Designing a small helical binder for PspE

Our target is PspE from Methanobacterium, a thiosulfate sulfurtransferase. The site we are looking at combines helices and loops, and it sets hydrophobic side chains right beside a group of arginines.

Here is the target sequence, which may be one domain of the protein: MFGRKDSNIEDVTCEEAFKMIKENKDEHDFVILDVRTPGEYAEDHLEGSRNLDYNSPDFTSKLEGMDKNDTYIVYCRSGVRSRNAANIMSKVGYNKIYNVLGGIMECKAKGMKVVR

And here is the starting design, a minibinder of 69 residues: SMTRPEEILEAVEKFKKMNRLLKEGTEEELERFLEELERLAAESGPEAREGYEEYIEFLKAEMAKRAAQ

This is the structural model for those sequences.
């Protein structure tokens, strides 16, 4: 598409993501979105995250039920699914999206706390 | 499964490099990098290997799109 500049996706490290989460944990317009499978989510996840499986055939239709003006931190295992999810979210009108580049595997490798 | 944090962080650095090469690299650089990822996957423990396998699948898909254009 020609003529539009839209920088509503920003890549962040796990440290940057955890700083944002700590600073915004009490904000109702701040969402942590885990786009892994339900099985992966059940095994462990970032505290306070909501699961929406990127590989689900209805991923895009489920996005319609969420507030597009909220700020989203989006993550998966390695960063690949969340990059693709963030691109879809941007295309359907989500305004502020942060992609966790190394996913939960980077966060865990850096000693950051996860929950079951 | 248990995995070494250093292997994971190395895989993340390779993903960052992949993203730069997709923007700025030649086809030859991408092909050599794909070979590097495949070797690293084979040498890594299970968690890092799964990460590399996702990166490999993604890179192959991106290269295929460019070849079709």
């Amino acid at each position: 598409m020609f003529g539009r500049k839209d920088s509503n996706i920003e890549d962040v490290t796990c440290e940057e993501a955890f700083k944002m989460i700590k600073e915004n944990k009490d904000e109702h317009d701040f969402v942590i979105l885990d786009v892994r499978t339900p099985g992966e989510y059940a095994e462990d996840h970032l505290e306070g995250s909501r699961n929406l499986d990127y590989n689900s055939p209805d991923f895009t239709s489920k996005l319609e039920g969420m507030d597009k003006n909220d700020t989203y931190i989006v993550y998966c295992r390695s960063g690949v699914r969340s990059r693709n999810a963030a691109n879809i979210m941007s295309k359907v009108g989500y305004n502020k999206i942060y992609n966790v580049l190394g996913g939960i595997m980077e966060c865990k490798a850096k000693g950051m706390k996860v929950v079951r | 499964s248990m995995t070494r944090p250093e292997e994971i962080l190395e895989a993340v650095e390779k993903f960052k490099k992949m993203n730069r090469l997709l923007k700025e690299g030649t086809e030859e650089e991408l092909e050599r990098f794909l070979e590097e990822l495949e070797r690293l996957a084979a040498e890594s423990g299970p968690e890092a290997r799964e990460g590399y396998e996702e990166y490999i699948e993604f890179l192959k898909a991106e290269m295929a799109k460019r070849a079709a254009q």

The binder meets the site with helices 1 and 3. Along helix 1, P5, I8, L9 and V12 cover the target's G102, M105, E106, A109 and K110. Further on, binder F15 rests against target G79, V80 and L101, binder K16 also meets L101, and binder N19 hydrogen bonds to target R83. From helix 3, E54, Y55 and Y58 face the target's arginine-rich stretch from R77 to R83.

All the structures and outcomes here are computed predictions, and none is a measurement. We compare each variant with its parent, the best design up to that point, and its swaps carry forward only if it comes out ahead.

1. We begin with Y to F at position 55 and F to L at position 58. Against the parent, this variant loses on predicted affinity. The binder's Y55 hydrogen bonds to the backbone of target S78 and lies against S78, V80 and M105. Phenylalanine lacks the hydroxyl, so the bond goes, and the M105 contact goes too. Binder L58 still meets target V80 and R83, and binder E62 gains a salt bridge to R83. The missing hydroxyl is a plausible cause, though we cannot separate the swaps.

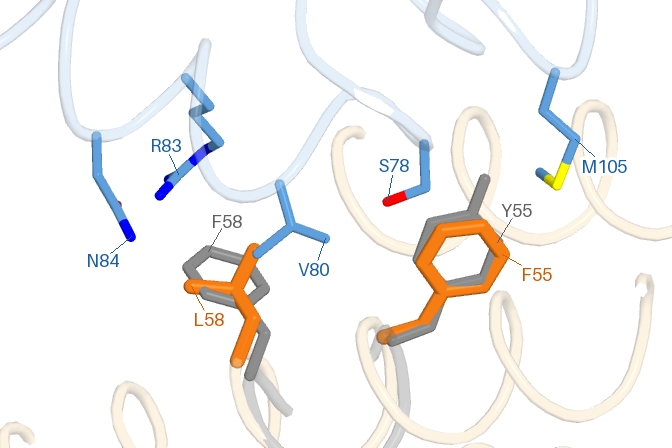
Y to F at position 55 and F to L at position 58, with old side chains in gray, new ones in orange, and target S78, V80, R83, N84 and M105 in blue. Throughout, dashed lines are the polar contacts of just the one model drawn; the text follows the consensus of the predictions, so the two can differ.

2. Now take V to L at position 12 with E to H at position 50. This variant is predicted to bind far less tightly than the parent. In the parent, V12 sits against target G102 and E106, while E50 just grazes target R77. The variant cannot be placed reliably on the target, so we have no new contacts to read. Leucine may crowd a close fit, or removing a negative charge near an arginine may matter.

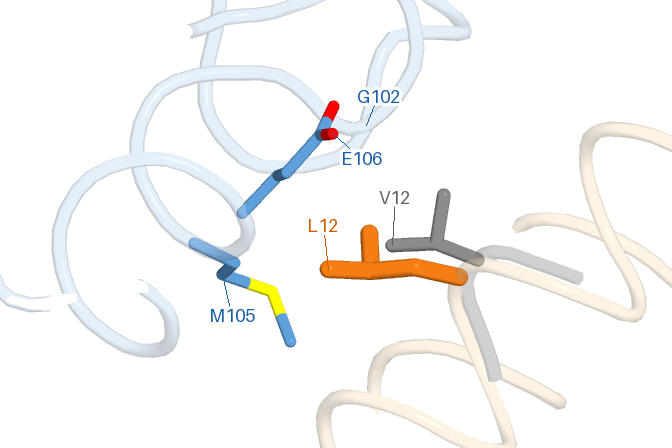
V to L at position 12, beside target G102, M105 and E106.

3. Here we have Y to V at position 55 and F to L at position 58. With these swaps, the complex is expected to form less readily. The short valine hardly reaches target S78 and V80, and loses the backbone hydrogen bond and the M105 contact. Binder L58 keeps target V80 but trades R83 for R81. Helix 1 changes partners too: F15 leaves target G79, V80 and L101 for S78 and M105, and K16 gains a salt bridge to target E106. Shrinking both aromatic residues seems to let the interface shift.

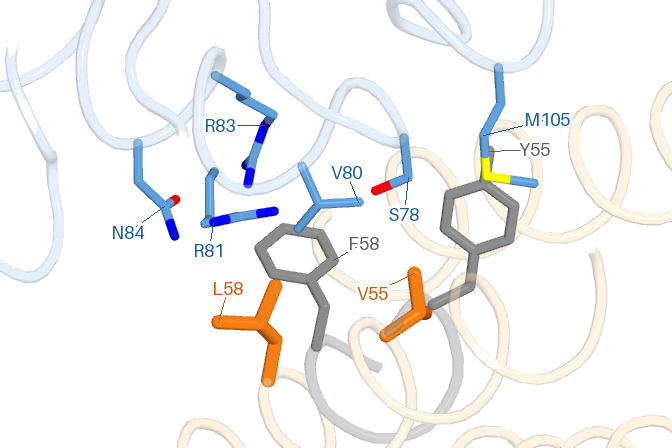
Y to V at position 55 and F to L at position 58, with target S78, V80, R81, R83 and M105.

4. Consider Y to M at position 55 on its own. The predicted effect on binding is strongly negative, and no dependable arrangement of the complex emerges. Methionine is hydrophobic, but it has neither a flat ring to lay against target V80 and M105 nor a hydroxyl for the S78 backbone. We can infer that hydrophobicity alone is not enough here.

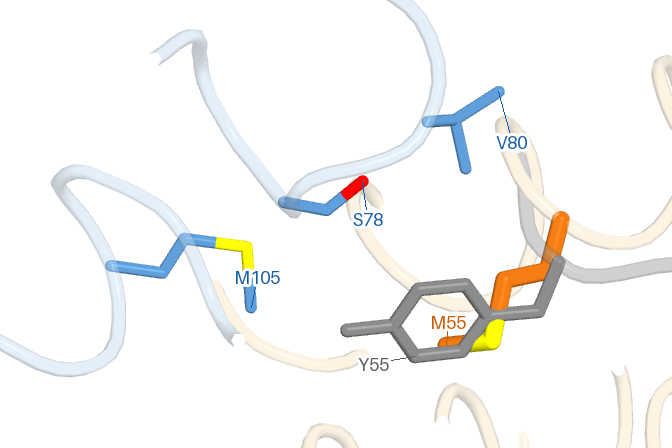
Y to M at position 55, facing target S78, V80 and M105.

5. This variant pairs I to L at position 8 with F to W at position 58. Its modelled engagement with the target likely fades. Both positions keep their target partners, M105 and A109 for L8, and V80 and R83 for W58. Elsewhere, however, binder Y55 loses touch with target M105. Either the altered branching or the larger ring could be disturbing the fit.

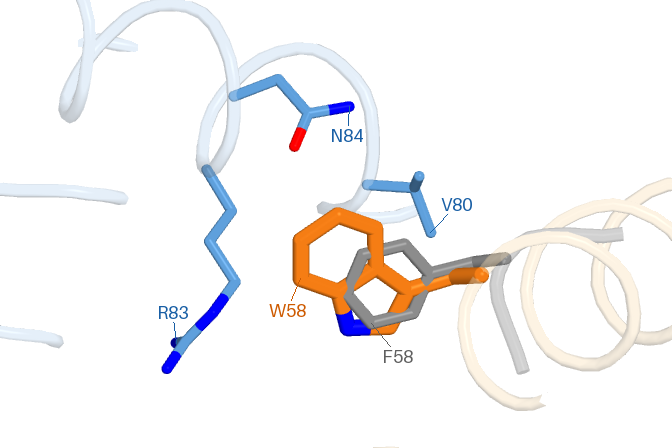
F to W at position 58, near target V80, R83 and N84.

6. Next come V to P at position 12 and N to L at position 19. Against the parent, the variant loses heavily on predicted affinity. P12 keeps target E106 and trades G102 for L101. L19 gives up the hydrogen bond to target R83 and only brushes that residue and target D11. Binder F15 gains contact with R83, but binder P5, Y55 and F58 lose target A109, M105 and R83, respectively. Proline within a helix interrupts backbone hydrogen bonding, which could explain such widespread changes, although this pair alone cannot establish that.

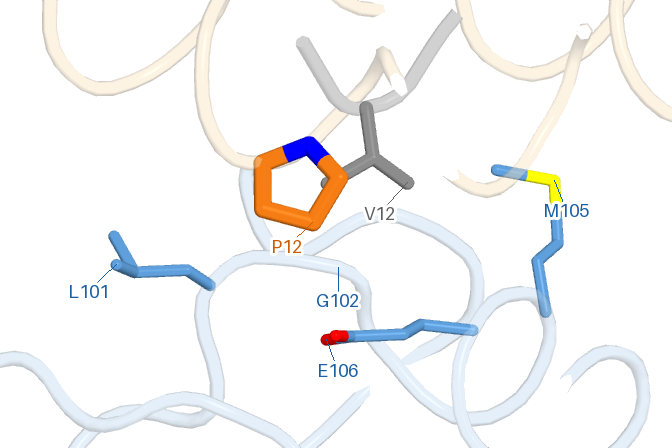
V to P at position 12, with target L101, G102, M105 and E106.

7. We turn to F to I at position 15 and E to F at position 54. The computed binding is much weaker than the parent's, and the binder's placement is uncertain. In the parent, F15 covers target G79, V80 and L101, while E54 forms salt bridges with target R77 and R81 and hydrogen bonds to S78. Isoleucine offers less surface than the ring, and phenylalanine cannot replace a carboxylate's polar bonds. Either loss could be costly.

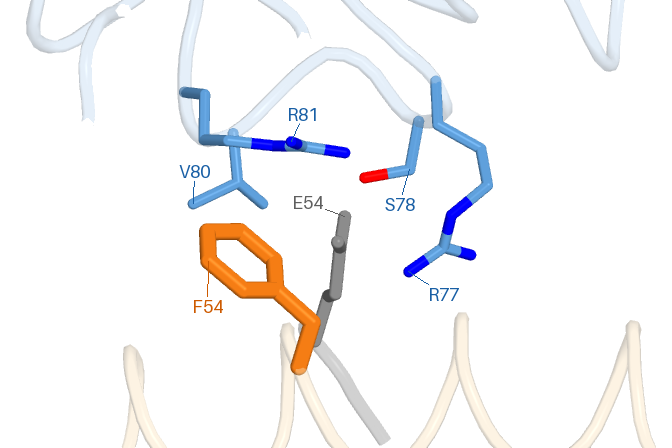
E to F at position 54, with the variant laid onto the parent's pose beside target R77, S78, V80 and R81.

8. The swaps here are E to R at position 47 and G to F at position 51, both in helix 3. With them, the complex is predicted to form less readily. Position 47 stays peripheral, skimming target M105 instead of R77 and K108. At position 51, the ring turns glycine's faint contacts with target R77, S78 and M105 into real packing. But binder Y55 loses its hydrogen bond and its packing with S78 and M105. The new ring appears to compete with the tyrosine one helical turn away.

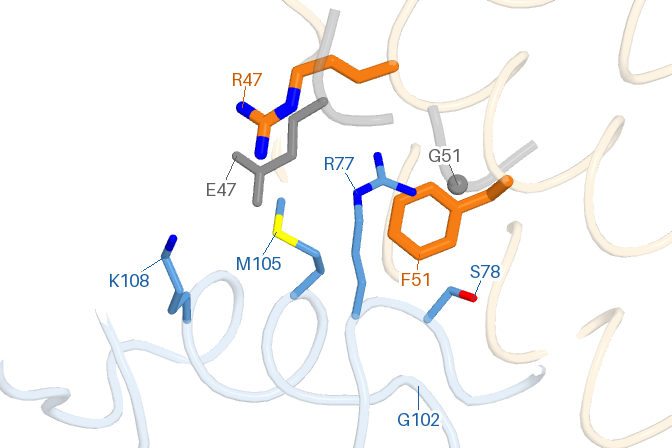
G to F at position 51 and E to R at position 47, with target R77, S78, M105 and K108.

9. Now we combine I to L at position 8 with Y to R at position 55. Predicted engagement likely falls sharply, and there is no trustworthy structure to inspect. The parent's I8 and Y55 both touch target M105. Arginine would bring a positive charge to that hydrophobic spot, close to the target's own arginines. That looks unfavorable, though the leucine may contribute as well.

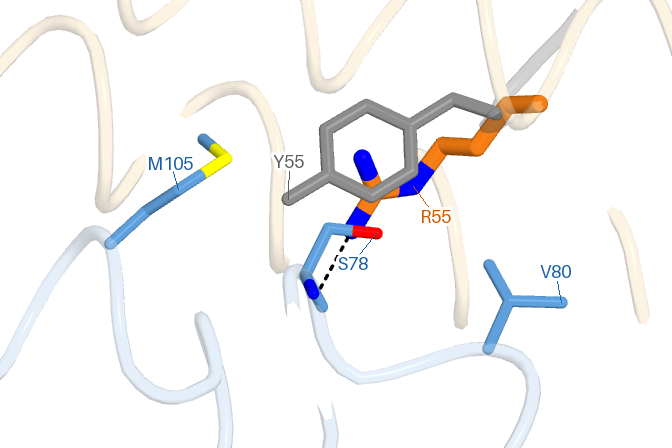
Y to R at position 55, beside target S78, V80 and M105.

10. Take P to A at position 5 with F to Y at position 58. Against the parent, this variant wins on predicted affinity, and both swaps carry forward. A5 rests on target A109, as proline does in the parent. Y58 keeps target V80, though it no longer packs against R83, and binder L9 gains contact with target E106. Alanine may suit the helix better, and tyrosine adds a polar tip near an arginine while keeping the ring. The contacts do not tell us which swap helps.

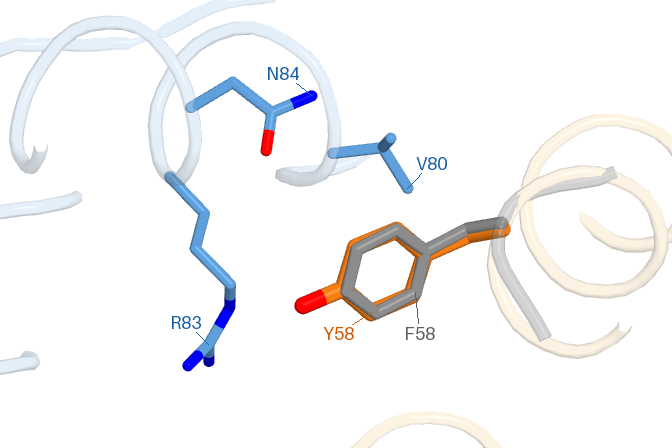
F to Y at position 58, near target V80, R83 and N84.

11. On this new parent, we see F to R at position 15 and E to M at position 54. The variant is expected to bind far less tightly, and it settles into no convincing position. The parent's F15 covers a largely nonpolar patch, and its E54 pairs with target R77 and hydrogen bonds to S78. The swaps remove both the ring and the carboxylate, and they make the binder more positive opposite an arginine-rich surface. Any of these changes could contribute.

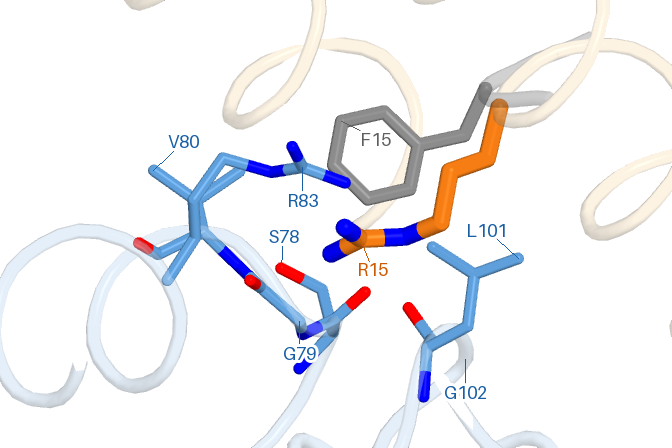
F to R at position 15, with the variant laid onto the parent's pose near target G79, V80, R83 and L101.

12. Here is Y to M at position 55, now alongside A5 and Y58. The computed effect on binding is strongly negative, again without a reliable placement. This parent's Y55 still bonds to the target's S78 backbone and contacts V80 and M105. Apparently a tyrosine at position 58 cannot make up for losing the one at 55.

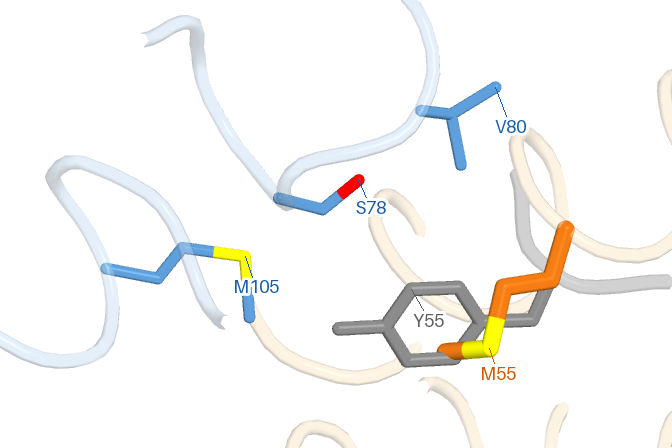
Y to M at position 55, shown with target S78, V80 and M105.

13. Next is I to M at position 8. The variant's modelled engagement likely drops a long way. Isoleucine spans target M105 and A109, whereas methionine keeps only M105. Binder E47 gains a hydrogen bond involving backbone with target R77, but binder E54 loses its salt bridge to that arginine. Binder L9 and Y55 also lose target E106 and M105, respectively. The compact, branched isoleucine may help seat both helices.

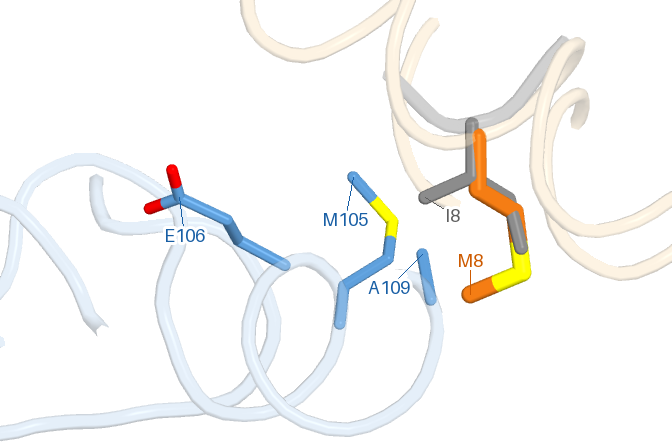
I to M at position 8, facing target M105, E106 and A109.

14. Now consider N to L at position 19 by itself. Against the parent, it wins on predicted affinity by a wide margin and becomes the new parent. Before the swap, N19 only grazes target R83 and L101. Leucine packs against R83, plausibly using the nonpolar stretch of the arginine side chain, and it also favors a helix more than asparagine does. This suggests that proline was the trouble in variant 6, although the parents differ.

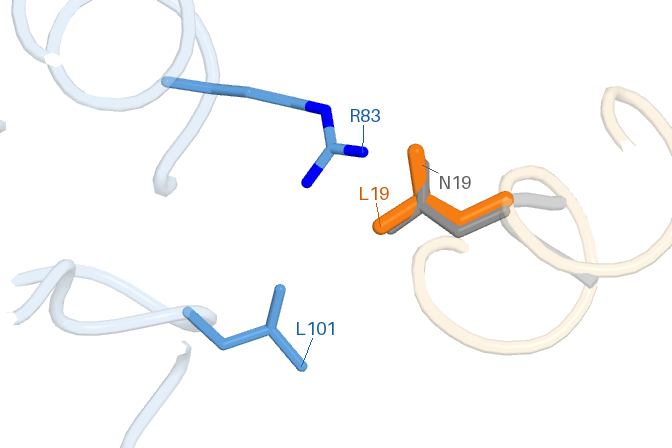
N to L at position 19, beside target R83 and L101.

15. At the same spot, we have L to M at position 19. With this swap, the complex is predicted to form much less readily. Methionine still lies against target R83, so the local contact does not explain the result. Over on helix 3, E54 loses the parent's salt bridge to target R81, and Y55 loses target M105. Perhaps the longer, more flexible side chain seats the binder differently.

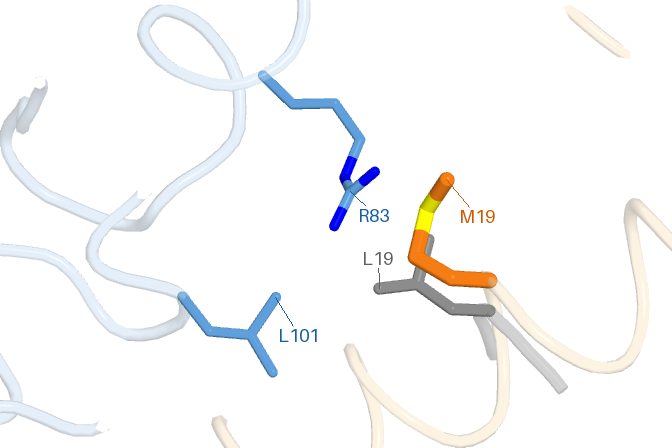
L to M at position 19, with target R83 and L101.

16. This variant carries K to E at position 17 and K to R at position 23. The predicted effect on binding is roughly neutral, so the parent stays. Neither of these helix 1 lysines has a persistent target contact, and E17 has none either. R23 hydrogen bonds to the backbone of target M1, but chain ends are often mobile, so that bond may be worth little.

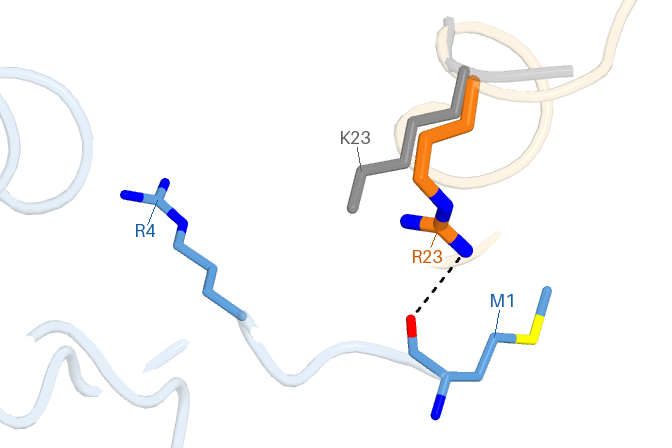
K to R at position 23, near target M1 and R4.

17. Now take K to L at position 23. Modelled engagement likely remains steady, and the swap is not kept. Lysine has no lasting partner on the target, and leucine merely brushes target G3. Together with the arginine variant, this suggests that position 23 lies outside the working interface.

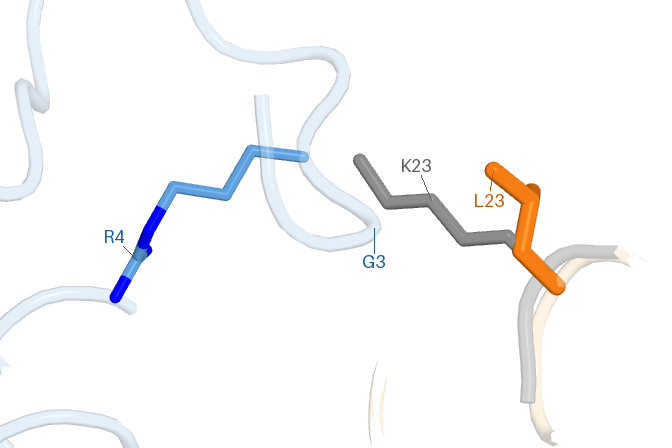
K to L at position 23, near target G3 and R4.

The best design overall is variant 14, which carries P to A at position 5, N to L at position 19 and F to Y at position 58. Its predicted binding is far better than the starting design's, and its interface is modelled with confidence. In that model, binder Y58 also hydrogen bonds to target R83, and binder E50 forms a salt bridge with target R77.

Here is its sequence: SMTRAEEILEAVEKFKKMLRLLKEGTEEELERFLEELERLAAESGPEAREGYEEYIEYLKAEMAKRAAQ

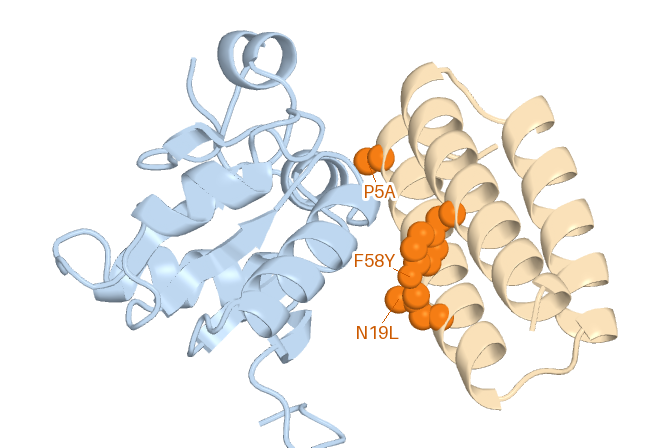
The whole final complex, with the target in pale blue, the binder in pale orange, and the side chains that differ from the start as orange spheres.

So what does this target want from a binder? On helix 3, the predictions favor tyrosine at position 55, with its ring against target V80 and M105 and its hydroxyl at the S78 backbone. Every losing variant whose contacts we can read lacks the contact between that position and M105. On helix 1, they favor branched hydrophobic residues: isoleucine at position 8 against target M105 and A109, and leucine at position 19 against target R83.

The other preferences come from paired swaps, so they are less certain. The predictions favor valine at position 12 beside target G102, phenylalanine at 15 over target G79, V80 and L101, and glutamates at 50 and 54 toward target R77 and R81. They also favor alanine at 5 together with tyrosine at 58.

The predictions argue against methionine at positions 8, 19 and 55. More tentatively, they argue against proline in the middle of helix 1, a bulky residue at 51 that crowds the binder's Y55, and added positive charge facing the target's arginines.